Engineer: The surface this nanobody covers is a mostly helical patch on a bacterial UPF0033 domain-containing protein.

The target sequence is: MAEIKPDVIRDCKGMSCPLPVLHTKKAIDKMEVGQILKMETLDPASWGDLQAWVQRTGNEMVDMKREEGGVHIYYIKKLR

The starting nanobody is: QWQLVESGGGLVQAGGSLRLSCTASGFTSELSAMGWYRQTAGNEREWVAFIDSFGFPSYADSVKGRFTISRDNAKNTVYLQMNSLKPEDTAVYYCAAFLFASYESDEVNVYWGQGTPVTVSS

Predicted complex (target, then binder):
């Protein structure tokens, strides 16, 4: 599988709810349509919250991964 | 000077309902989110719910299906509708507001209300 190349990276591993959602929105608002954000979290609530946020805002979750150490990685494409 | 003014707390029987409200004023820019936390004596504040400026709500597992957060953008007010209350919901409920320090900064400032007591009797 080809590696997804993000245009913007945000590390939210030291943050708890609601901060990862807030940082995702801020990053997406500054991006161009078609660009991809890579977001990293440790917060368990973010797995569900970021999916819901992406769906509600009309953007696209291109990929989601759970990695060792409890790190969750999201690739979010700006569509709106 | 900024303010967060909470209201709606009080005493209610188990199974009952309360509606909390929090009005924000005096902030220099649009708040990124507002939410509710609660605290019992001797414990740390516990997150209950938040709602962002886009209207996206989120809830702690302990209150899902019973509590609903909403906002009135024209009044800069958030509401927490608390239904099917249980004695374990007894706490001081705090309004919280979240604001990025600047457009260029990723630092988020948290602002707290003074708290409104809620007591749920069995």
């Amino acid at each position: 599988m080809a590696e997804i190349k993000p245009d913007v990276i945000r590390d939210c591993k030291g943050m708890s709810c609601p901060l990862p959602v807030l940082h995702t929105k801020k990053a997406i608002d500054k991006m161009e349509v078609g660009q991809i954000l890579k977001m990293e979290t440790l917060d368990p609530a973010s797995w569900g919250d970021l999916q819901a946020w992406v769906q509600r805002t009309g953007n696209e979750m291109v990929d989601m991964k759970r990695e060792e150490g409890g790190v969750h990685i999201y690739y979010i494409k700006k569509l709106r | 000077q900024w303010q967060l003014v909470e209201s709606g707390g009080g005493l209610v029987q188990a199974g009952g309902s309360l509606r909390l409200s929090c009005t924000a004023s005096g902030f220099t820019s649009e708040l990124s989110a507002m939410g509710w936390y609660r605290q019992t004596a001797g414990n740390e504040r516990e997150w209950v719910a938040f709602i962002d400026s886009f209207g996206f709500p989120s809830y702690a597992d302990s209150v899902k299906g019973r509590f609903t957060i909403s906002r009135d953008n024209a009044k800069n007010t958030v509401y927490l509708q608390m239904n099917s209350l249980k004695p374990e919901d007894t706490a001081v409920y705090y309004c919280a507001a979240f604001l990025f320090a600047s457009y260029e900064s990723d630092e988020v400032n948290v602002y707290w209300g003074q708290g409104t007591p809620v007591t749920v009797s069995s």

How do they fit together?

Analyst: The structures and binding changes here are all computed, with none measured at the bench. The target offers nonpolar Cys17, Pro18, Leu19, Val21 and Leu22, followed by His23, Lys25, Lys26, Asp29 and Lys30. The binder's CDR1 touches Leu22, its CDR3 stretches from Pro18 to Lys30, and its CDR2 reaches across to another helical stretch, Asp49 to Arg56.

Engineer: The starting nanobody is our baseline, and every change is in the binder. What is predicted for binding with Ser53Glu and Ser105Tyr?

Analyst: Decline. Ser53 in CDR2 grazes target Lys25, and Ser105 in CDR3 has a backbone hydrogen bond with target Lys26. The mutant cannot be placed reliably, so neither change can be singled out.

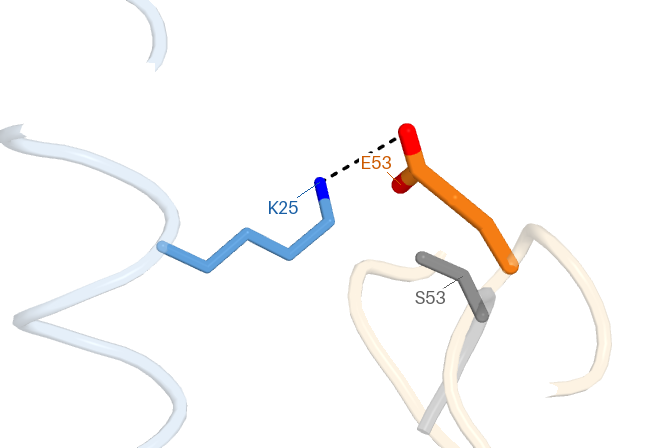
Ser53Glu is shown with the old side chain in gray, the new one in orange and target Lys25 in blue. Only one of the repeated predictions is pictured each time, with dashes for its possible hydrogen bonds; a bond that most other predictions lack is treated as absent in the text.

Engineer: Is Phe54Asp with Val108Leu an improvement over the baseline?

Analyst: Yes, a predicted improvement, and both changes carry forward. In CDR2, Phe54 rests against target Lys25, whereas Asp54 forms a salt bridge with it. In CDR3, the longer Leu108 meets target Leu22 where valine meets Leu19. Charge pairing and nonpolar packing could each help, but they arrive together, and nearby contacts rearrange too.

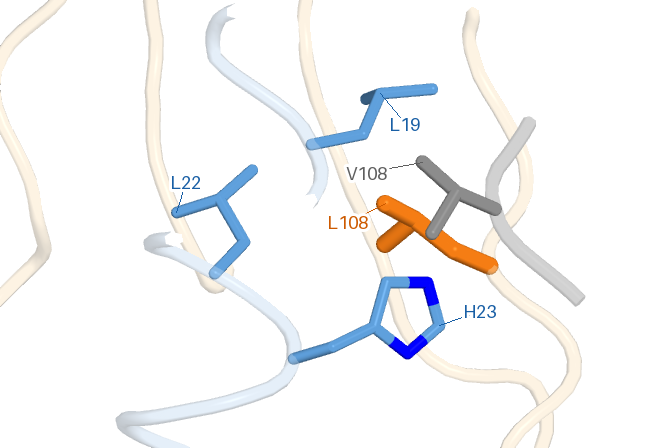
Val108Leu is shown with target Leu19, Leu22 and His23.

Engineer: What is the expected affinity change for Glu104Asp?

Analyst: None to speak of, so Glu104 stays. Either acid at this CDR3 position only brushes target Lys30, so shortening the side chain probably disturbs little.

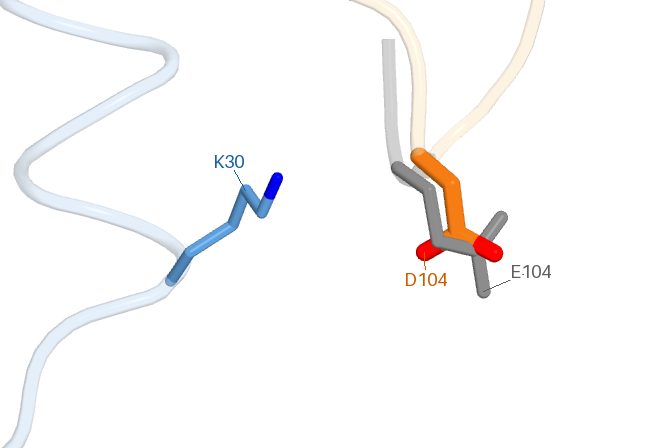
Glu104Asp appears beside target Lys30.

Engineer: Is binding diminished with Ser32Ile and Phe100Gln?

Analyst: Yes, it is predicted to be. Ser32 in CDR1 hardly reaches target Leu22, but Phe100 in CDR3 lies against target Leu22, His23 and Lys26. Trading that ring for a polar amide is a plausible cause, though the mutant has no dependable structure and isoleucine may contribute.

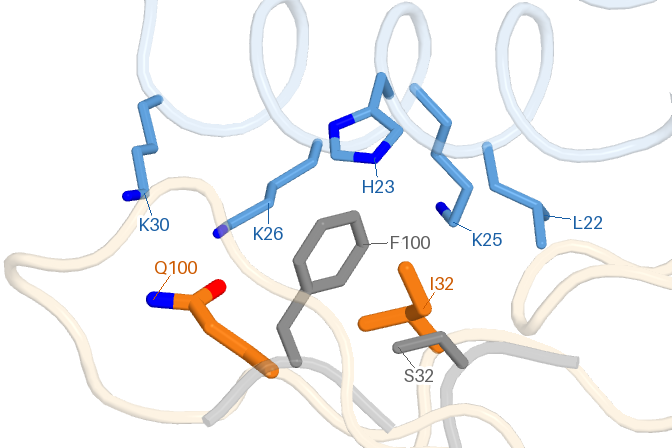
Phe100Gln and Ser32Ile are shown with target Leu22, His23, Lys25, Lys26 and Lys30.

Engineer: Give me a verdict on the modelled effect of Ser32Arg on binding.

Analyst: Decline. Arginine reaches much farther than serine and forms a salt bridge with target Asp29, but it also brings positive charge near target Lys25. Binder Phe50 loses contact with target Leu22 as well. The repulsion and lost packing may outweigh the gains.

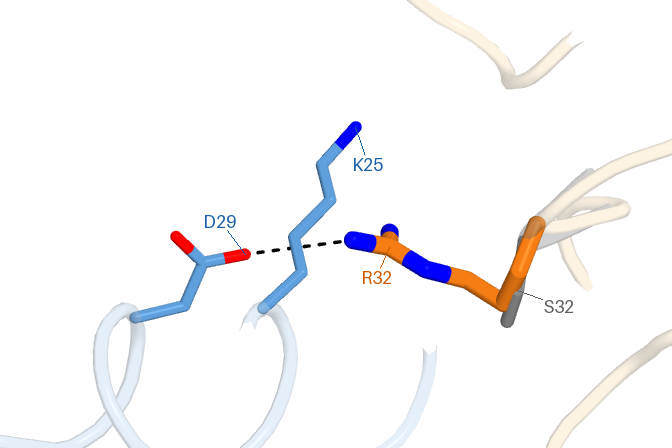
Ser32Arg appears with target Lys25 and Asp29.

Engineer: Does Tyr103Glu with Val110Ile improve on the baseline?

Analyst: No, predicted binding is on par, and neither CDR3 change is kept. Glu103 retains a backbone hydrogen bond with target Lys30, but loses tyrosine's packing there and the bond with target Lys26. Ile110 just reaches target Leu19, where valine has no lasting contact. The contacts don't explain why the losses cost so little.

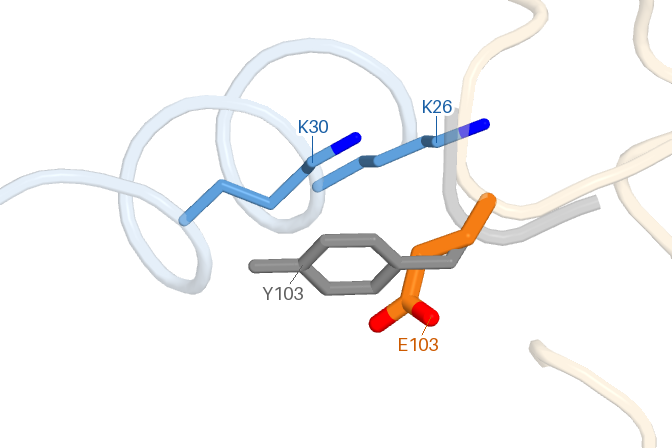
Tyr103Glu is shown with target Lys26 and Lys30.

Engineer: How is affinity expected to move with Asp52Trp and Phe100Asn?

Analyst: Downward. Asp52 in CDR2 touches only target Lys25, while tryptophan also covers Val21, Leu22 and Trp53. But Asn100 merely skims target Lys26, giving up the ring's packing. The binder shifts, and its Asp54 salt bridge moves from target Lys25 to Arg56. Either change could be responsible.

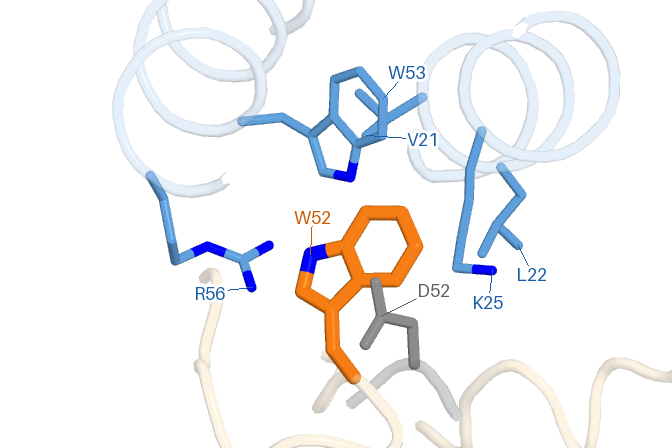
Asp52Trp appears with target Val21, Leu22, Lys25, Trp53 and Arg56.

Engineer: Do Ala33Tyr and Leu108Tyr diminish binding?

Analyst: Yes, severely, in the prediction. Ala33 in CDR1 and Leu108 in CDR3 both sit against target Leu22. Two bulky tyrosines may overcrowd that spot, but there is no trustworthy model of the mutant complex to confirm it.

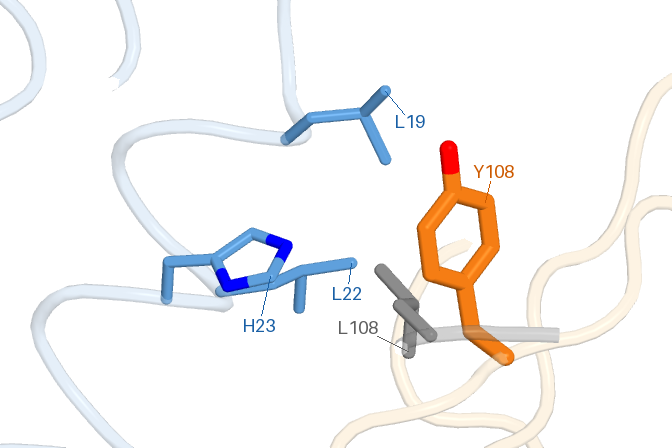
Leu108Tyr is shown with target Leu19, Leu22 and His23.

Engineer: Sum up the binding prediction for Phe56Tyr with Phe100Leu.

Analyst: A steep decline. In the baseline, Phe56 in CDR2 leans on target Arg56 and Thr57, and Phe100 covers target Leu22, His23 and Lys26. One change adds a hydroxyl and the other removes an aromatic ring. The mutant's placement is uncertain, and this pair alone cannot divide the blame.

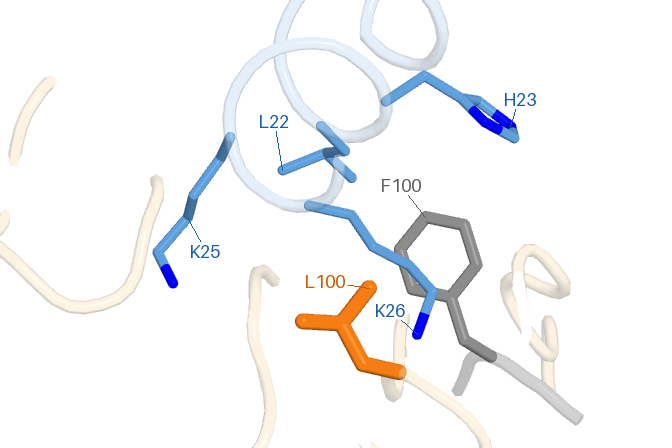
Phe100Leu appears with target Leu22, His23, Lys25 and Lys26.

Engineer: Is Phe50Tyr with Phe100Leu an improvement over the baseline?

Analyst: No, it is predicted to be a long step backward, with no clear bound arrangement. Phe50 in CDR2 covers target Pro18, Val21 and Leu22, where a hydroxyl might lack a partner. Still, this mutant shares Phe100Leu with the previous one, which makes that change the common suspect.

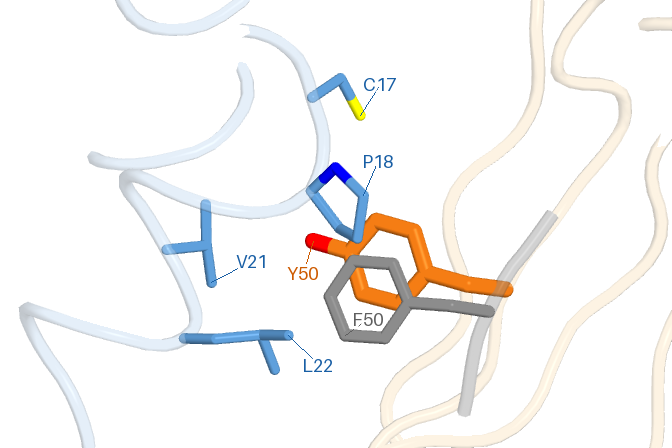
Phe50Tyr is shown with target Cys17, Pro18, Val21 and Leu22.

Engineer: What affinity change is expected from Phe50Arg with Tyr103Phe?

Analyst: Hardly any, so the baseline holds. Arg50 keeps target Pro18, gives up Val21 and Leu22, and forms a salt bridge with Asp49. Phe103 still rests on target Lys30 but loses its backbone bond there, while binder Glu104 and Asp106 engage that lysine. New polar contacts may be offsetting lost packing.

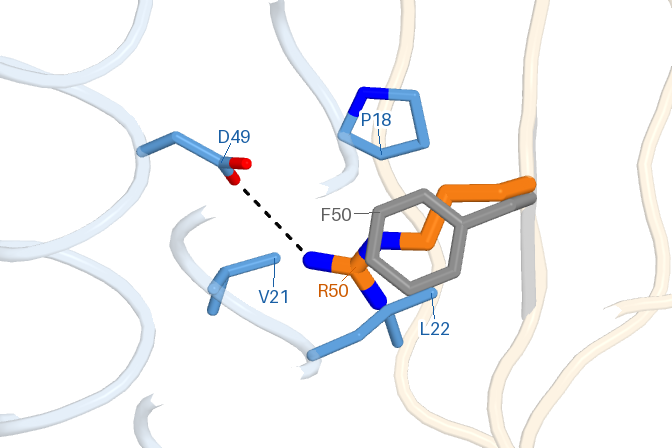
Phe50Arg appears with target Pro18, Val21, Leu22 and Asp49.

Engineer: Is binding diminished by Phe100Gln alone?

Analyst: Yes, the computed loss is large, and this time it belongs to one change. The mutant's contacts cannot be read reliably, but a flexible, polar glutamine probably cannot replace the broad ring lying across target Leu22, His23 and Lys26.

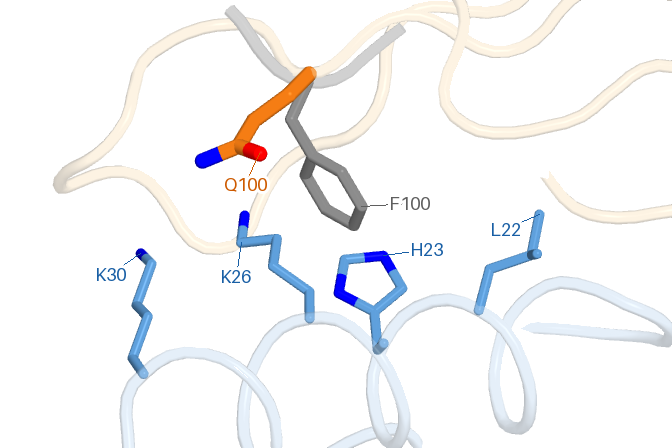
Phe100Gln is shown with target Leu22, His23, Lys26 and Lys30.

Engineer: What is the binding forecast for Phe100Asn with Leu108Val?

Analyst: Decline. Both baseline residues press against target Leu22, and both replacements are smaller, with asparagine polar as well. Poorer coverage of that leucine is a reasonable inference, although the mutant has no well-defined position on the target.

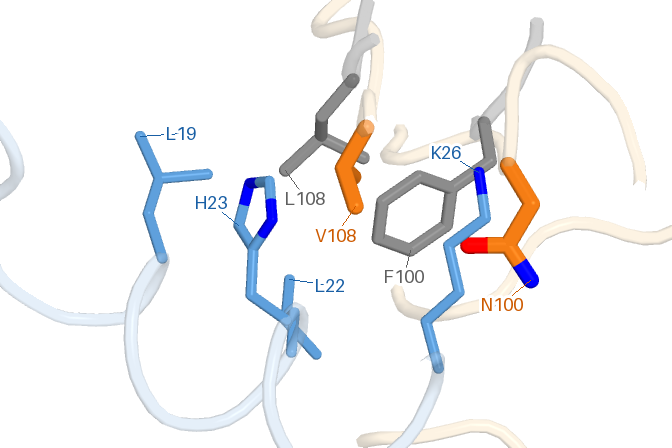
Leu108Val and Phe100Asn appear with target Leu19, Leu22, His23 and Lys26.

Engineer: Does Ser32Arg with Tyr103Phe beat the baseline?

Analyst: No, modelled binding takes a step backward. Arg32 again pairs with target Asp29 and again approaches a positive charge, now target Lys26. Phe103 keeps a ring on target Lys30. Since Ser32Arg also loses on its own, arginine is the likelier cause.

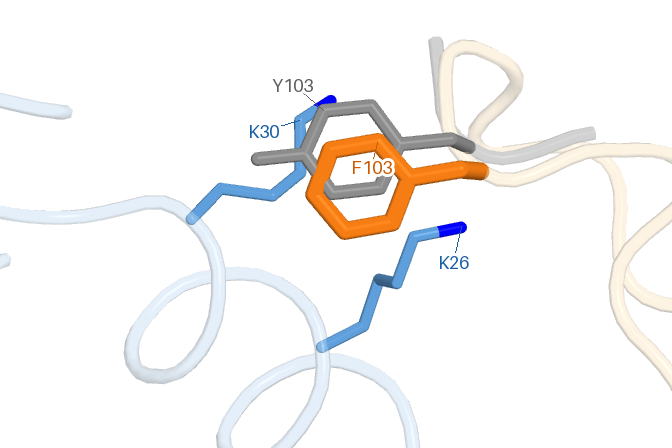
Tyr103Phe is shown with target Lys26 and Lys30.

Engineer: What is Glu104Gln expected to do to affinity?

Analyst: Very little, and it is not kept. Glutamine removes the charge but makes the same glancing contact with target Lys30. Together with the aspartate result, that suggests this side chain contributes little.

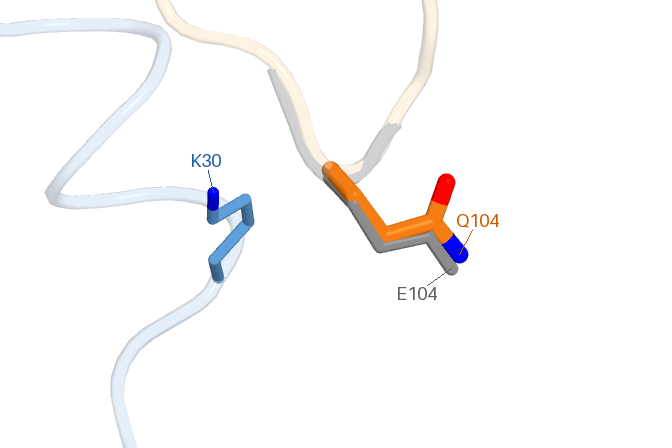
Glu104Gln appears beside target Lys30.

Engineer: Is binding diminished in the Ser32Asp mutant?

Analyst: No, it is predicted to be enhanced, and this becomes the baseline. Like serine, Asp32 only grazes target Leu22, so its own contacts don't explain the gain. Elsewhere, binder Asp52 goes from packing to a salt bridge with target Lys25, and binder Asp54 and Gly55 gain backbone hydrogen bonds with target Arg56. Negative charge may suit the nearby lysines, which would also fit arginine's poor showing.

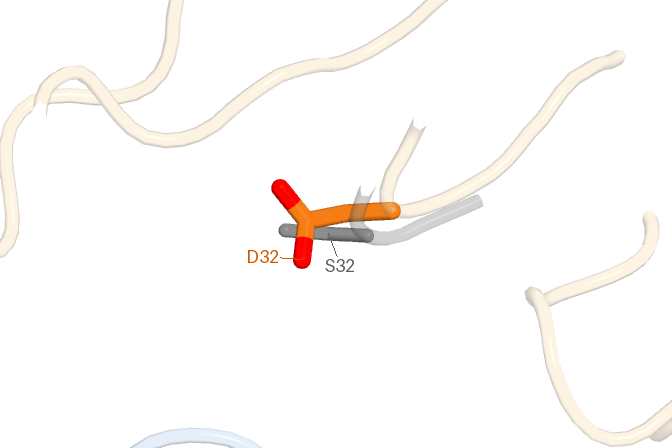
Ser32Asp is shown with no target residue close enough to be drawn.

Engineer: A verdict on predicted binding for Pro57Ser with Tyr103Trp?

Analyst: Improvement. Both changes join the baseline. Trp103 keeps tyrosine's backbone bond with target Lys26 and its packing against Lys30, and the larger ring extends to Asp29. In CDR2, Pro57 brushes target Arg56, while serine makes no steady contact. The wider ring may be what helps, but removing proline could also let the backbone adjust, so neither gets sole credit.

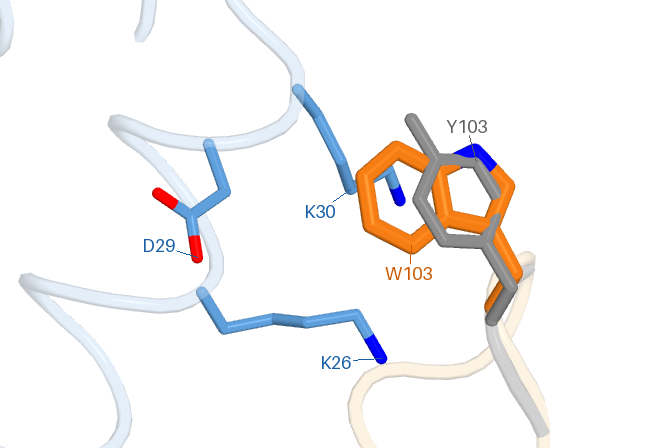
Tyr103Trp appears with target Lys26, Asp29 and Lys30.

Engineer: Is Phe100Leu alone an improvement over this baseline?

Analyst: No, it is a large step backward in predicted binding. Leucine still touches target Leu22, His23 and Lys26. However, binder Ser102 and Trp103 lose their backbone bonds with target Lys26, and Trp103 leaves target Asp29. New salt bridges from binder Asp32 and Asp52 do not rescue it. The flat phenylalanine ring may hold the neighboring loop in place in a way branched leucine cannot.

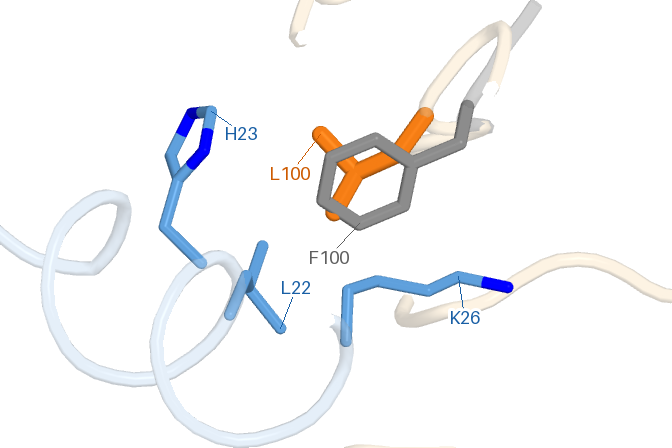
Phe100Leu is shown with target Leu22, His23 and Lys26.

Engineer: Which design comes out best overall?

Analyst: The one carrying Ser32Asp, Phe54Asp, Pro57Ser, Tyr103Trp and Val108Leu. It is predicted to bind far better than the start, and its interface is modelled with confidence.

Its sequence is: QWQLVESGGGLVQAGGSLRLSCTASGFTSELDAMGWYRQTAGNEREWVAFIDSDGFSSYADSVKGRFTISRDNAKNTVYLQMNSLKPEDTAVYYCAAFLFASWESDELNVYWGQGTPVTVSS

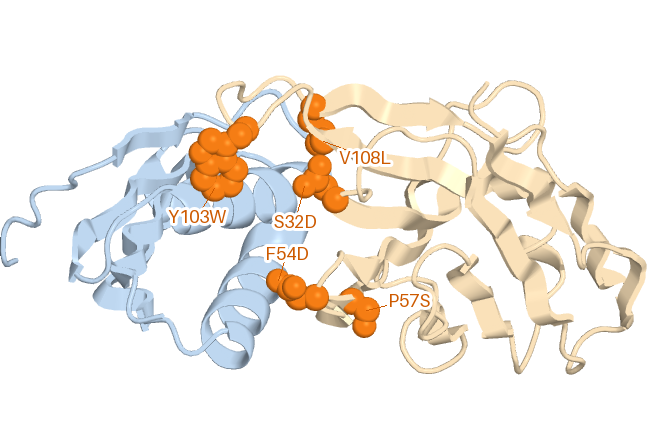
The final complex shows the target in pale blue and the binder in pale orange, with side chains that differ from the start as orange spheres.

Engineer: So what does this target want from a binder?

Analyst: The predictions favor a closely fitted nonpolar center around target Leu22, supplied by binder Ala33, Phe50, Phe98, Phe100 and Leu108, with Trp47 and Phe56 extending the contact. Phenylalanine at 100 has the strongest support, since every mutant replacing it fares worse. Position 50 seems more adaptable, as arginine there breaks even alongside Tyr103Phe.

Around that center, they favor acidic residues near the target's lysines. Binder Asp32 helps on its own, and Asp54 and Asp106 pair with target Lys25 and Lys30 respectively. A broad ring at binder position 103 also fits, though Trp103, like Asp54 and Leu108, wins only as part of a pair. Position 104 accepts glutamate, aspartate or glutamine.

They argue against arginine at 32, tyrosines at both 33 and 108, and smaller or polar side chains at 100, even one that touches the same target residues.